An arginine stands on a strand of the target, offering a positive charge right beside a hydrophobic patch of valine, isoleucine and proline. The target is a bacterial HTH hxlR-type domain-containing protein, and the binder is a 112-residue nanobody. All structures and outcomes here are computed, so every statement about binding is a prediction from a modelled interface and not a measurement.

Target sequence: MAGNKFQTQDMMARCVPMTSVQAVLGGKWKILILWYIAFYKVQRFGQLMRRLDGITQSSLTKQLRELEQDGFLHREIYKEIPPKVEYSLTELGQSFTPILNQMMIWSEAHLCPPDYINPFGEDRTLPE

Starting nanobody: EVQLVESGGGLVQAGGSLRLSCVASGIDISDDLLAWYRQPPGNERDWVATIYESWIAYADSVKGRFTVSRDNAKNTLYLQMNSLEPEDTATYYCWDEDIEIWGQGTLVTVSS

Computed backbone of the complex, before any changes:
Amino acid sequence: MAGNKFQTQDMMARCVPMTSVQAVLGGKWKILILWYIAFYKVQRFGQLMRRLDGITQSSLTKQLRELEQDGFLHREIYKEIPPKVEYSLTELGQSFTPILNQMMIWSEAHLCPPDYINPFGEDRTLPE
Amino acid sequence: EVQLVESGGGLVQAGGSLRLSCVASGIDISDDLLAWYRQPPGNERDWVATIYESWIAYADSVKGRFTVSRDNAKNTLYLQMNSLEPEDTATYYCWDEDIEIWGQGTLVTVSS
């Protein structure tokens, strides 16, 4: 069975889980964006700009559009006067919150100084 | 750099028409909720019109006289203003709700 090279490539096109995670959540900002939206439940663009020190407007726009396209964020348009736009987690985005919690706990233990005091106090973890 | 730049303002007699443009640079605004606001002299900024996909809304004071539209290929928002009245005198601003940015404004003066 000299293979149909096309059929062999189709079988090898299966998902590679960690590559998929990197493709959708990689980069400097997306994990932080998810964490802030998960923590505060609903965020507007300007709120995220203020929380994400050093991000540019064009970068935040790109990150939010990609997260929405990839199914992690819901963009709600309030057709009222005046209108507003808000971001929240989808079911997929919400399912990632236990992983965000582990990242935060790991970072406190390994990347922060020994006398670090989390500014969010005892409420620093996201609900499961 | 993200910018919204309005143009098309000027002096016009009552009953006249103007077309305002707002060109965005540094960002694609095709999927954004876009609006026009105006600030009459000595007053606060008032909402004029909003466009998002097929949804369009107008302030009561301009309904039937003003038409908002967009040309996504030119990354541009428009405001067609007909049957202008002296109370339409204001600086007109473009607003992108998704990224919360204002244009610099363009002055419209309607003389009686």

Residues are numbered sequentially along each chain, without an antibody numbering scheme. That arginine is the target's R75, and the patch comprises I77, I81, P83 and V85. The site also includes R44 in a loop and F45, G46, Q57, S58, T61 and R65 in helices.

The nanobody meets the three arginines with acids: D32 pairs with R65, D98 with R75, and E97 and E100 with R44. The backbones of its D28 and D31 hydrogen-bond to R65 and R75, respectively, while its L33, W47, T50, Y52 and W55 cover the patch. A script chooses the mutations, and each trial is compared with the parent sequence, meaning the best design so far.

Trial 1 makes I27W in CDR1, and the design ranks worse. The isoleucine rests against the target's T61, whereas the tryptophan only grazes T61 and R65. A larger side chain does not guarantee more contact, and this rigid ring probably fits the helix surface less well.

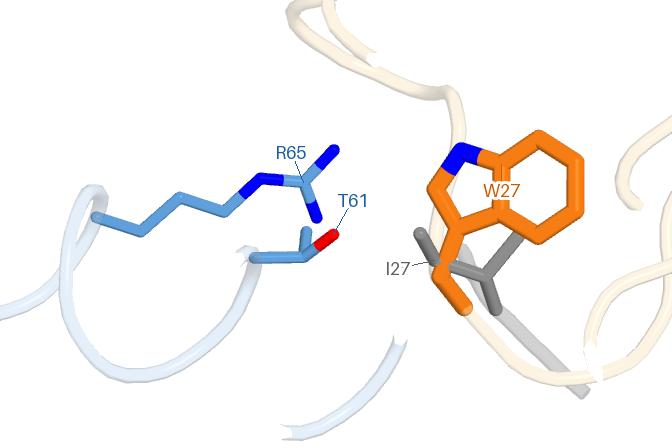
I27W beside target T61 and R65, with the old side chain in gray, the new one in orange and target residues in blue. Dashes in these pictures mark polar contacts in a single prediction; the discussion ignores those that don't recur across predictions.

Trial 2, I29M/I99M, brings a large predicted loss. In the parent sequence, I29 in CDR1 has no lasting contact with the target, while I99 in CDR3 lies against F45 and T61. The variant cannot be placed reliably on the target. Flexible methionine may replace a branched side chain poorly, but either mutation could be responsible.

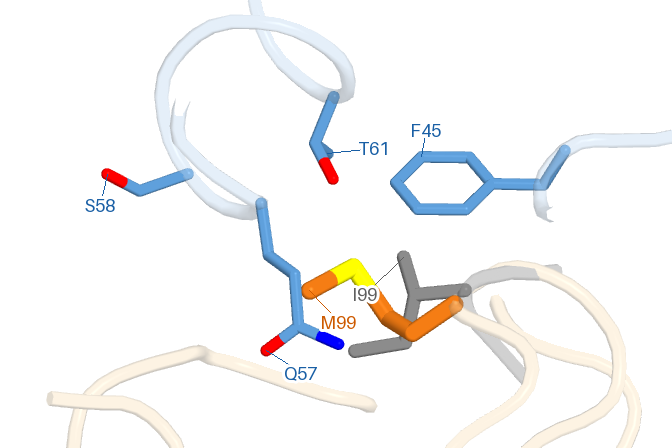
I99M with target F45, Q57, S58 and T61.

With D28G/Y52T in trial 3, predicted affinity decreases. D28 in CDR1 bonds to the target's R65 through its backbone, and Y52 in CDR2 lies over I77 and K79. Glycine keeps the backbone atoms but may loosen the loop, and threonine lacks the ring's reach. No dependable bound arrangement emerges to test either idea.

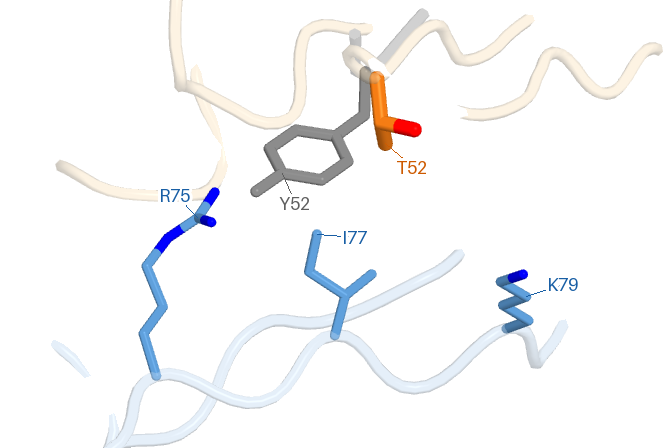
Y52T with target R75, I77 and K79.

Trial 4 tests E100Q in CDR3, which ranks lower. The glutamate forms a salt bridge with the target's R44, touches F45 and hydrogen-bonds to the backbone of G46. Glutamine keeps the G46 bond and still touches R44, but loses the salt bridge and the F45 contact. A new bond from the binder's E97 to the V85 backbone does not compensate. Since the two side chains are nearly the same shape, charge is the likely difference.

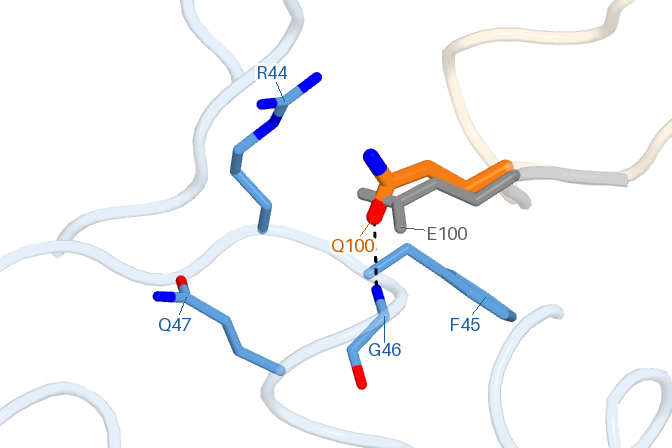
E100Q with target R44, F45, G46 and Q47.

In trial 5, L33Q/D98E, the modelled interface deteriorates sharply. L33 in CDR1 sits on the target's P83 and V85, and D98 in CDR3 pairs with R75 while touching V85. The mutations put a polar amide on a hydrophobic surface and lengthen the acid next to it. The variant's placement is uncertain, and the two effects cannot be separated here.

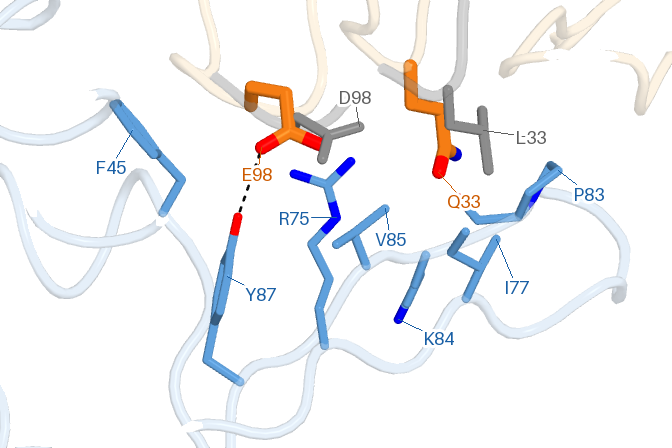
L33Q/D98E with target F45, R75, I77, P83, V85 and Y87.

Trial 6 introduces G26T/E97Y and ranks better. Position 26 in CDR1 only brushes the target's S58, before and after. In CDR3, E97 gives up its salt bridge to R44 and its contacts with K84 and V85, and the tyrosine settles against P83. With the binder's E100 also available to R44, a second acid may be unnecessary, although the gain belongs to the two mutations together. Both are carried into the new parent sequence.

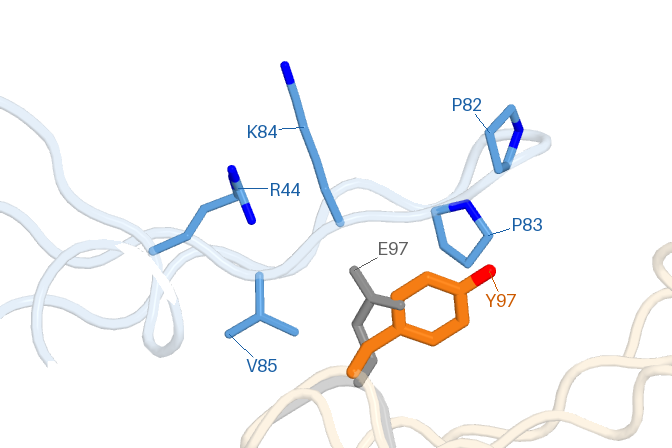
E97Y with target R44, P82, P83, K84 and V85.

I27L, in trial 7, leaves the ranking essentially unchanged. The isoleucine now touches the target's S58 and T61, and leucine shifts that contact along the helix to T61 and R65. Taken with the tryptophan result, this suggests that a medium-sized aliphatic side chain suits the position, whatever its branching. The parent sequence keeps I27.

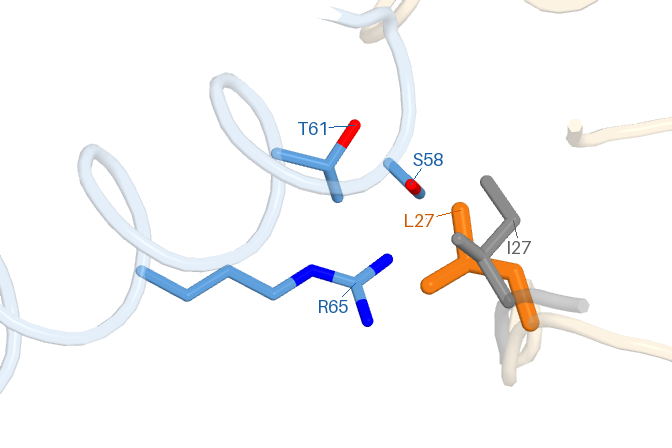
I27L with target S58, T61 and R65.

Trial 8 combines D28G/I29F and ranks much lower. The backbone bond from position 28 to the target's R65 disappears, as does the faint contact between I29 and R65. Neither new residue engages the target consistently. Both designs containing D28G have now fallen in rank, which fits a role for the aspartate in shaping CDR1, but each carries a second mutation.

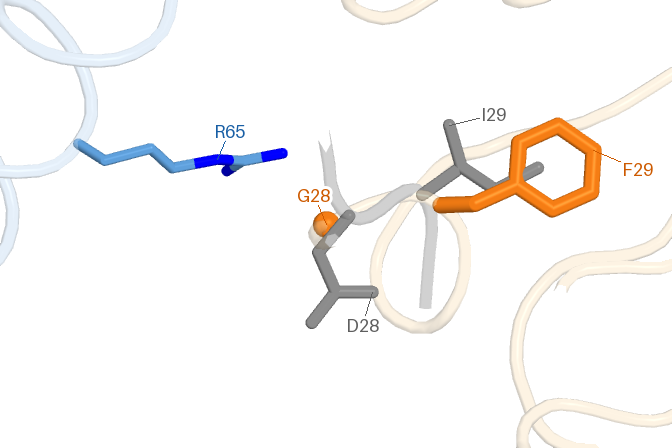
D28G/I29F near target R65.

For Y52F/D98L in trial 9, predicted affinity decreases steeply. Phenylalanine retains the ring that meets the target's I77 and K79, losing only a hydroxyl. Leucine removes the charge that pairs with R75, making it the more plausible cause on chemical grounds. The model finds no convincing placement, however, so this remains an inference.

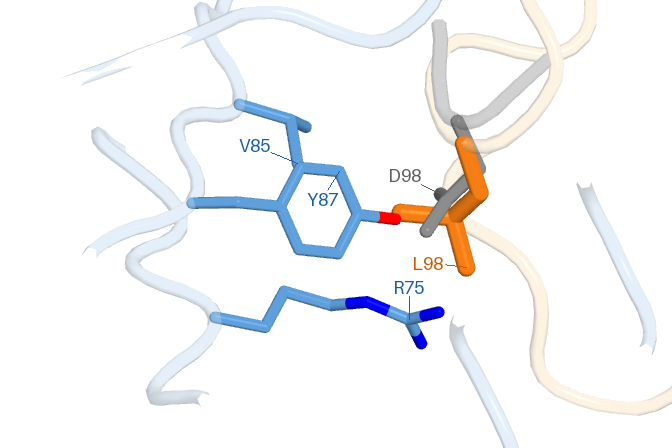
D98L with target R75, V85 and Y87.

Trial 10, I99Q/E100M, ranks far worse. These neighbouring CDR3 residues have complementary roles, with I99 supplying hydrophobic contact to the target's F45 and T61, and E100 supplying charge to R44. The mutations make the first polar and the second nonpolar, plausibly mismatching both. How the variant would sit on the target is unresolved.

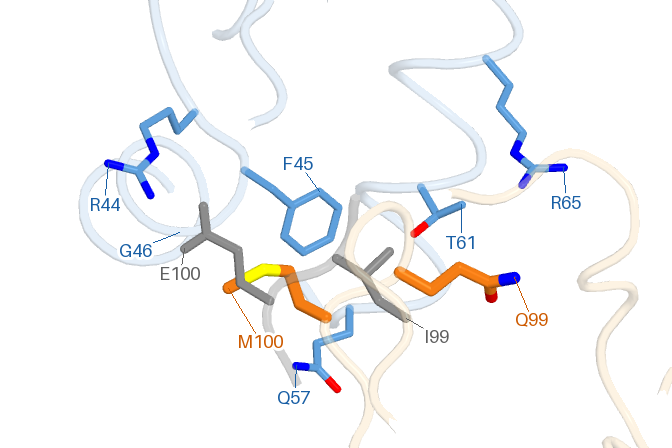
I99Q/E100M with target R44, F45, G46, Q57, T61 and R65.

Trial 11 makes W55E/D98Q, a predicted loss. W55 in CDR2 lies against the target's K79 and P83, but glutamate makes no stable contact, even though it could in principle pair with the lysine. Q98 leaves R75 and V85 and touches F45 instead. The nanobody as a whole binds in a different orientation in this model, so these are more than local adjustments.

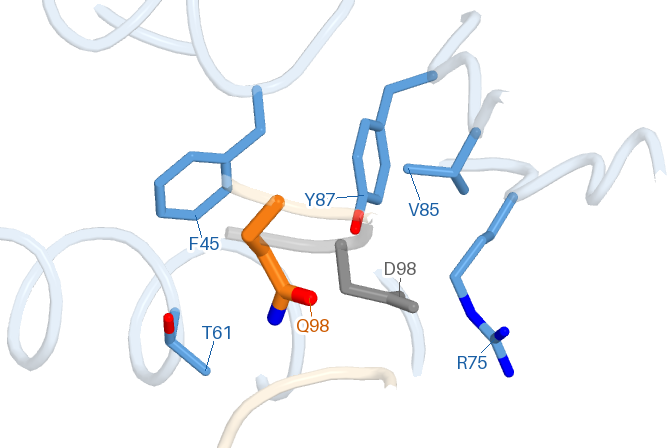
D98Q with target F45, T61, R75, V85 and Y87.

D98E comes alone in trial 12, and the modelled interface deteriorates greatly. Glutamate preserves both the salt bridge to the target's R75 and the contact with V85, yet the binder's D31 loses its backbone bond to R75. The extra methylene may disturb an arrangement in which one arginine serves both CDR3 and CDR1. A substitution that conserves charge can still be costly when geometry is tight.

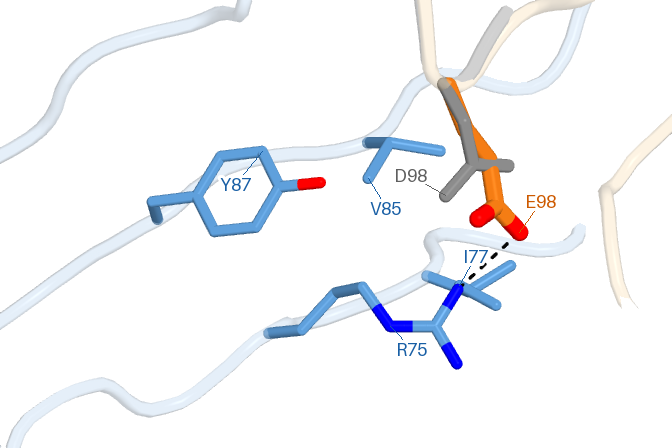
D98E with target R75, I77, V85 and Y87.

Trial 13, D32T/E100L, produces a large predicted loss. D32 in CDR1 pairs with the target's R65 and E100 with R44, and neither replacement can form a salt bridge. Removing charge from two separate parts of the interface is a likely explanation, though the variant has no trustworthy pose from which to apportion the effect.

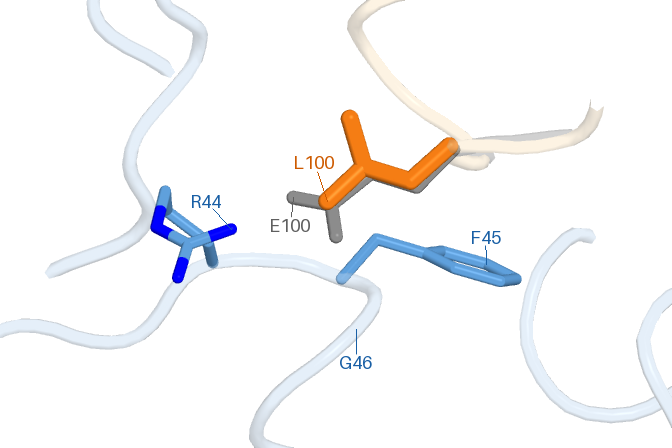
E100L with target R44, F45 and G46, with the variant laid onto the earlier design's pose.

With I29V/D98S, trial 14 ranks lower. Valine skims the target's R65 just as isoleucine does. Serine replaces the salt bridge to R75 with a hydrogen bond, loses the V85 contact and adds a backbone bond to Y87, while the binder's T50 gains contact with P83. The drop is smaller than for D98E, which hints that a short polar group is easier to accommodate than a long acid, although I29V is also present.

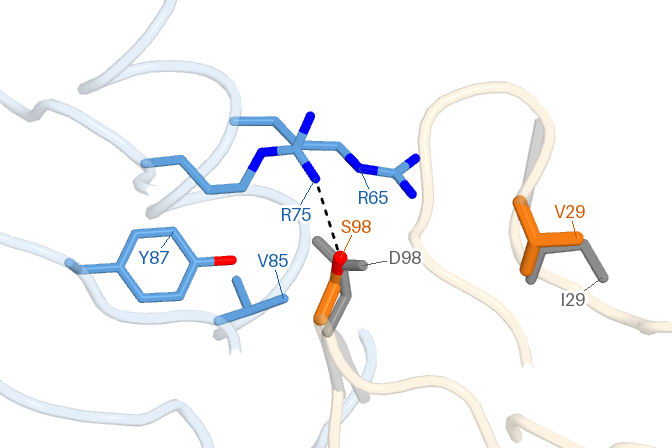
I29V/D98S with target R65, R75, V85 and Y87.

Trial 15 applies E100Q to the current parent sequence, and predicted affinity decreases sharply. E100 holds the same contacts with the target's R44, F45 and G46 as in trial 4, but this time the glutamine variant has no reliable placement. The earlier design still had E97 as another acid near R44. With tyrosine there, E100 probably carries that pairing alone, showing how a mutation's cost can depend on its background.

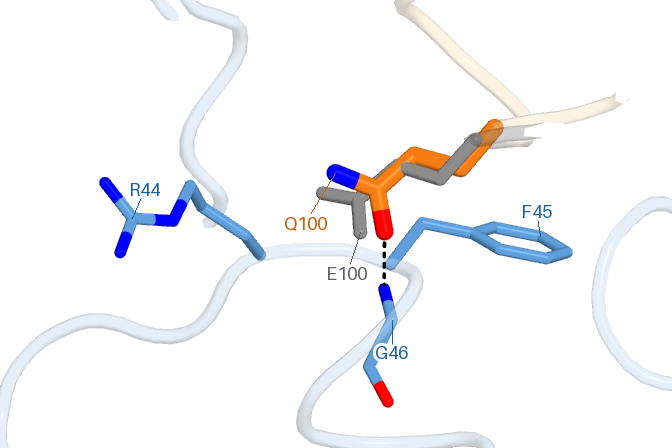
E100Q with target R44, F45 and G46.

In trial 16, Y97A/I101Q, the modelled interface improves. Alanine still touches the target's P83, so that contact does not need an aromatic ring. Further along CDR3, I101 hardly reaches Q57, whereas glutamine hydrogen-bonds to it, and the backbone of framework residue V2 gains a bond to Q57 too. The binder also gives up contacts between Y52 and K79, W55 and P83, and I99 and T61. Matching one amide with another plausibly helps, but neither mutation is tested alone. Both join the parent sequence.

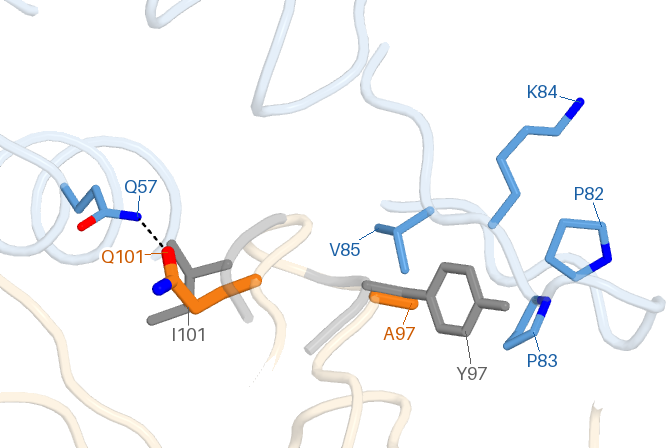
Y97A/I101Q with target Q57, P82, P83, K84 and V85.

Trial 17 makes T50I in CDR2, a predicted gain. Both side chains rest against the target's P83, so the contact partner does not explain the difference. Isoleucine keeps threonine's branching but replaces its hydroxyl with a larger hydrocarbon group, which probably suits the nonpolar proline ring better. The mutation is kept.

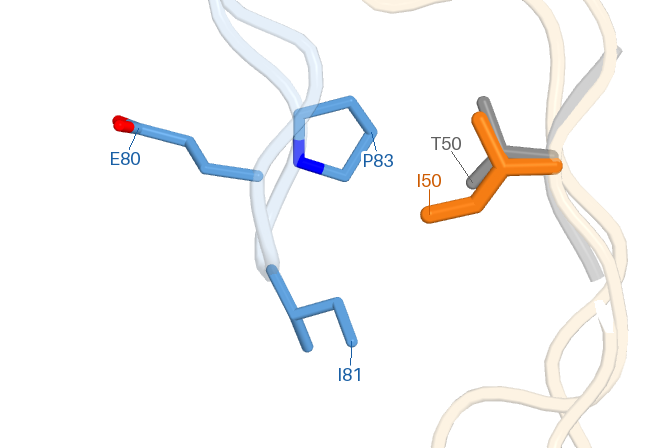
T50I with target E80, I81 and P83.

This design is the best overall, carrying G26T/T50I/E97A/I101Q relative to the start. It ranks far better than the starting nanobody, and its interface is predicted with confidence.

Final nanobody: EVQLVESGGGLVQAGGSLRLSCVASTIDISDDLLAWYRQPPGNERDWVAIIYESWIAYADSVKGRFTVSRDNAKNTLYLQMNSLEPEDTATYYCWDADIEQWGQGTLVTVSS

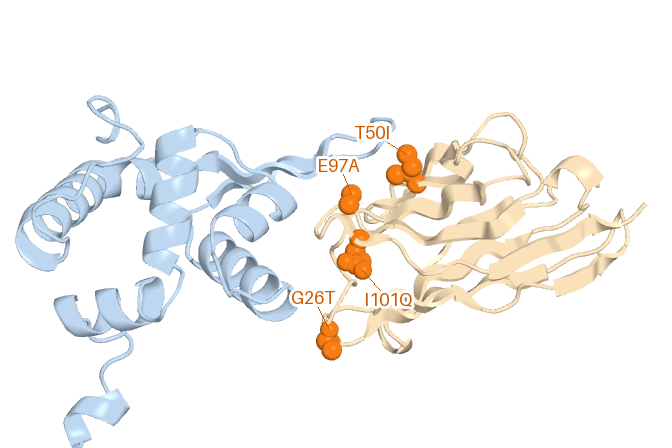
The final complex, with the target in pale blue, the binder in pale orange and side chains that differ from the start as orange spheres.

The predictions favor a binder that gives each of the target's three arginines a well-placed acid. The clearest evidence is for a short aspartate at binder position 98, sharing R75 with the D31 backbone, and a glutamate at 100, pairing with R44 and bonding to the G46 backbone. At R65, the models retain D32 and the backbone bond from D28, though these positions were changed only in combination with others.

Around those charges, the predictions favor hydrophobic cover from the binder: L33, I50 and A97 on the target's P83 patch, W47 on I81, Y52 on I77, W55 along K79 and I99 on F45. Isoleucine or leucine at 27 suits the helix at T61, and glutamine at 101 offers a polar partner to Q57. The changes to avoid are lengthening or neutralizing D98, removing the charge of E100 and placing tryptophan at 27. Less certainly, the predictions also argue against glycine at 28 and against polar replacements for L33, W55 and I99.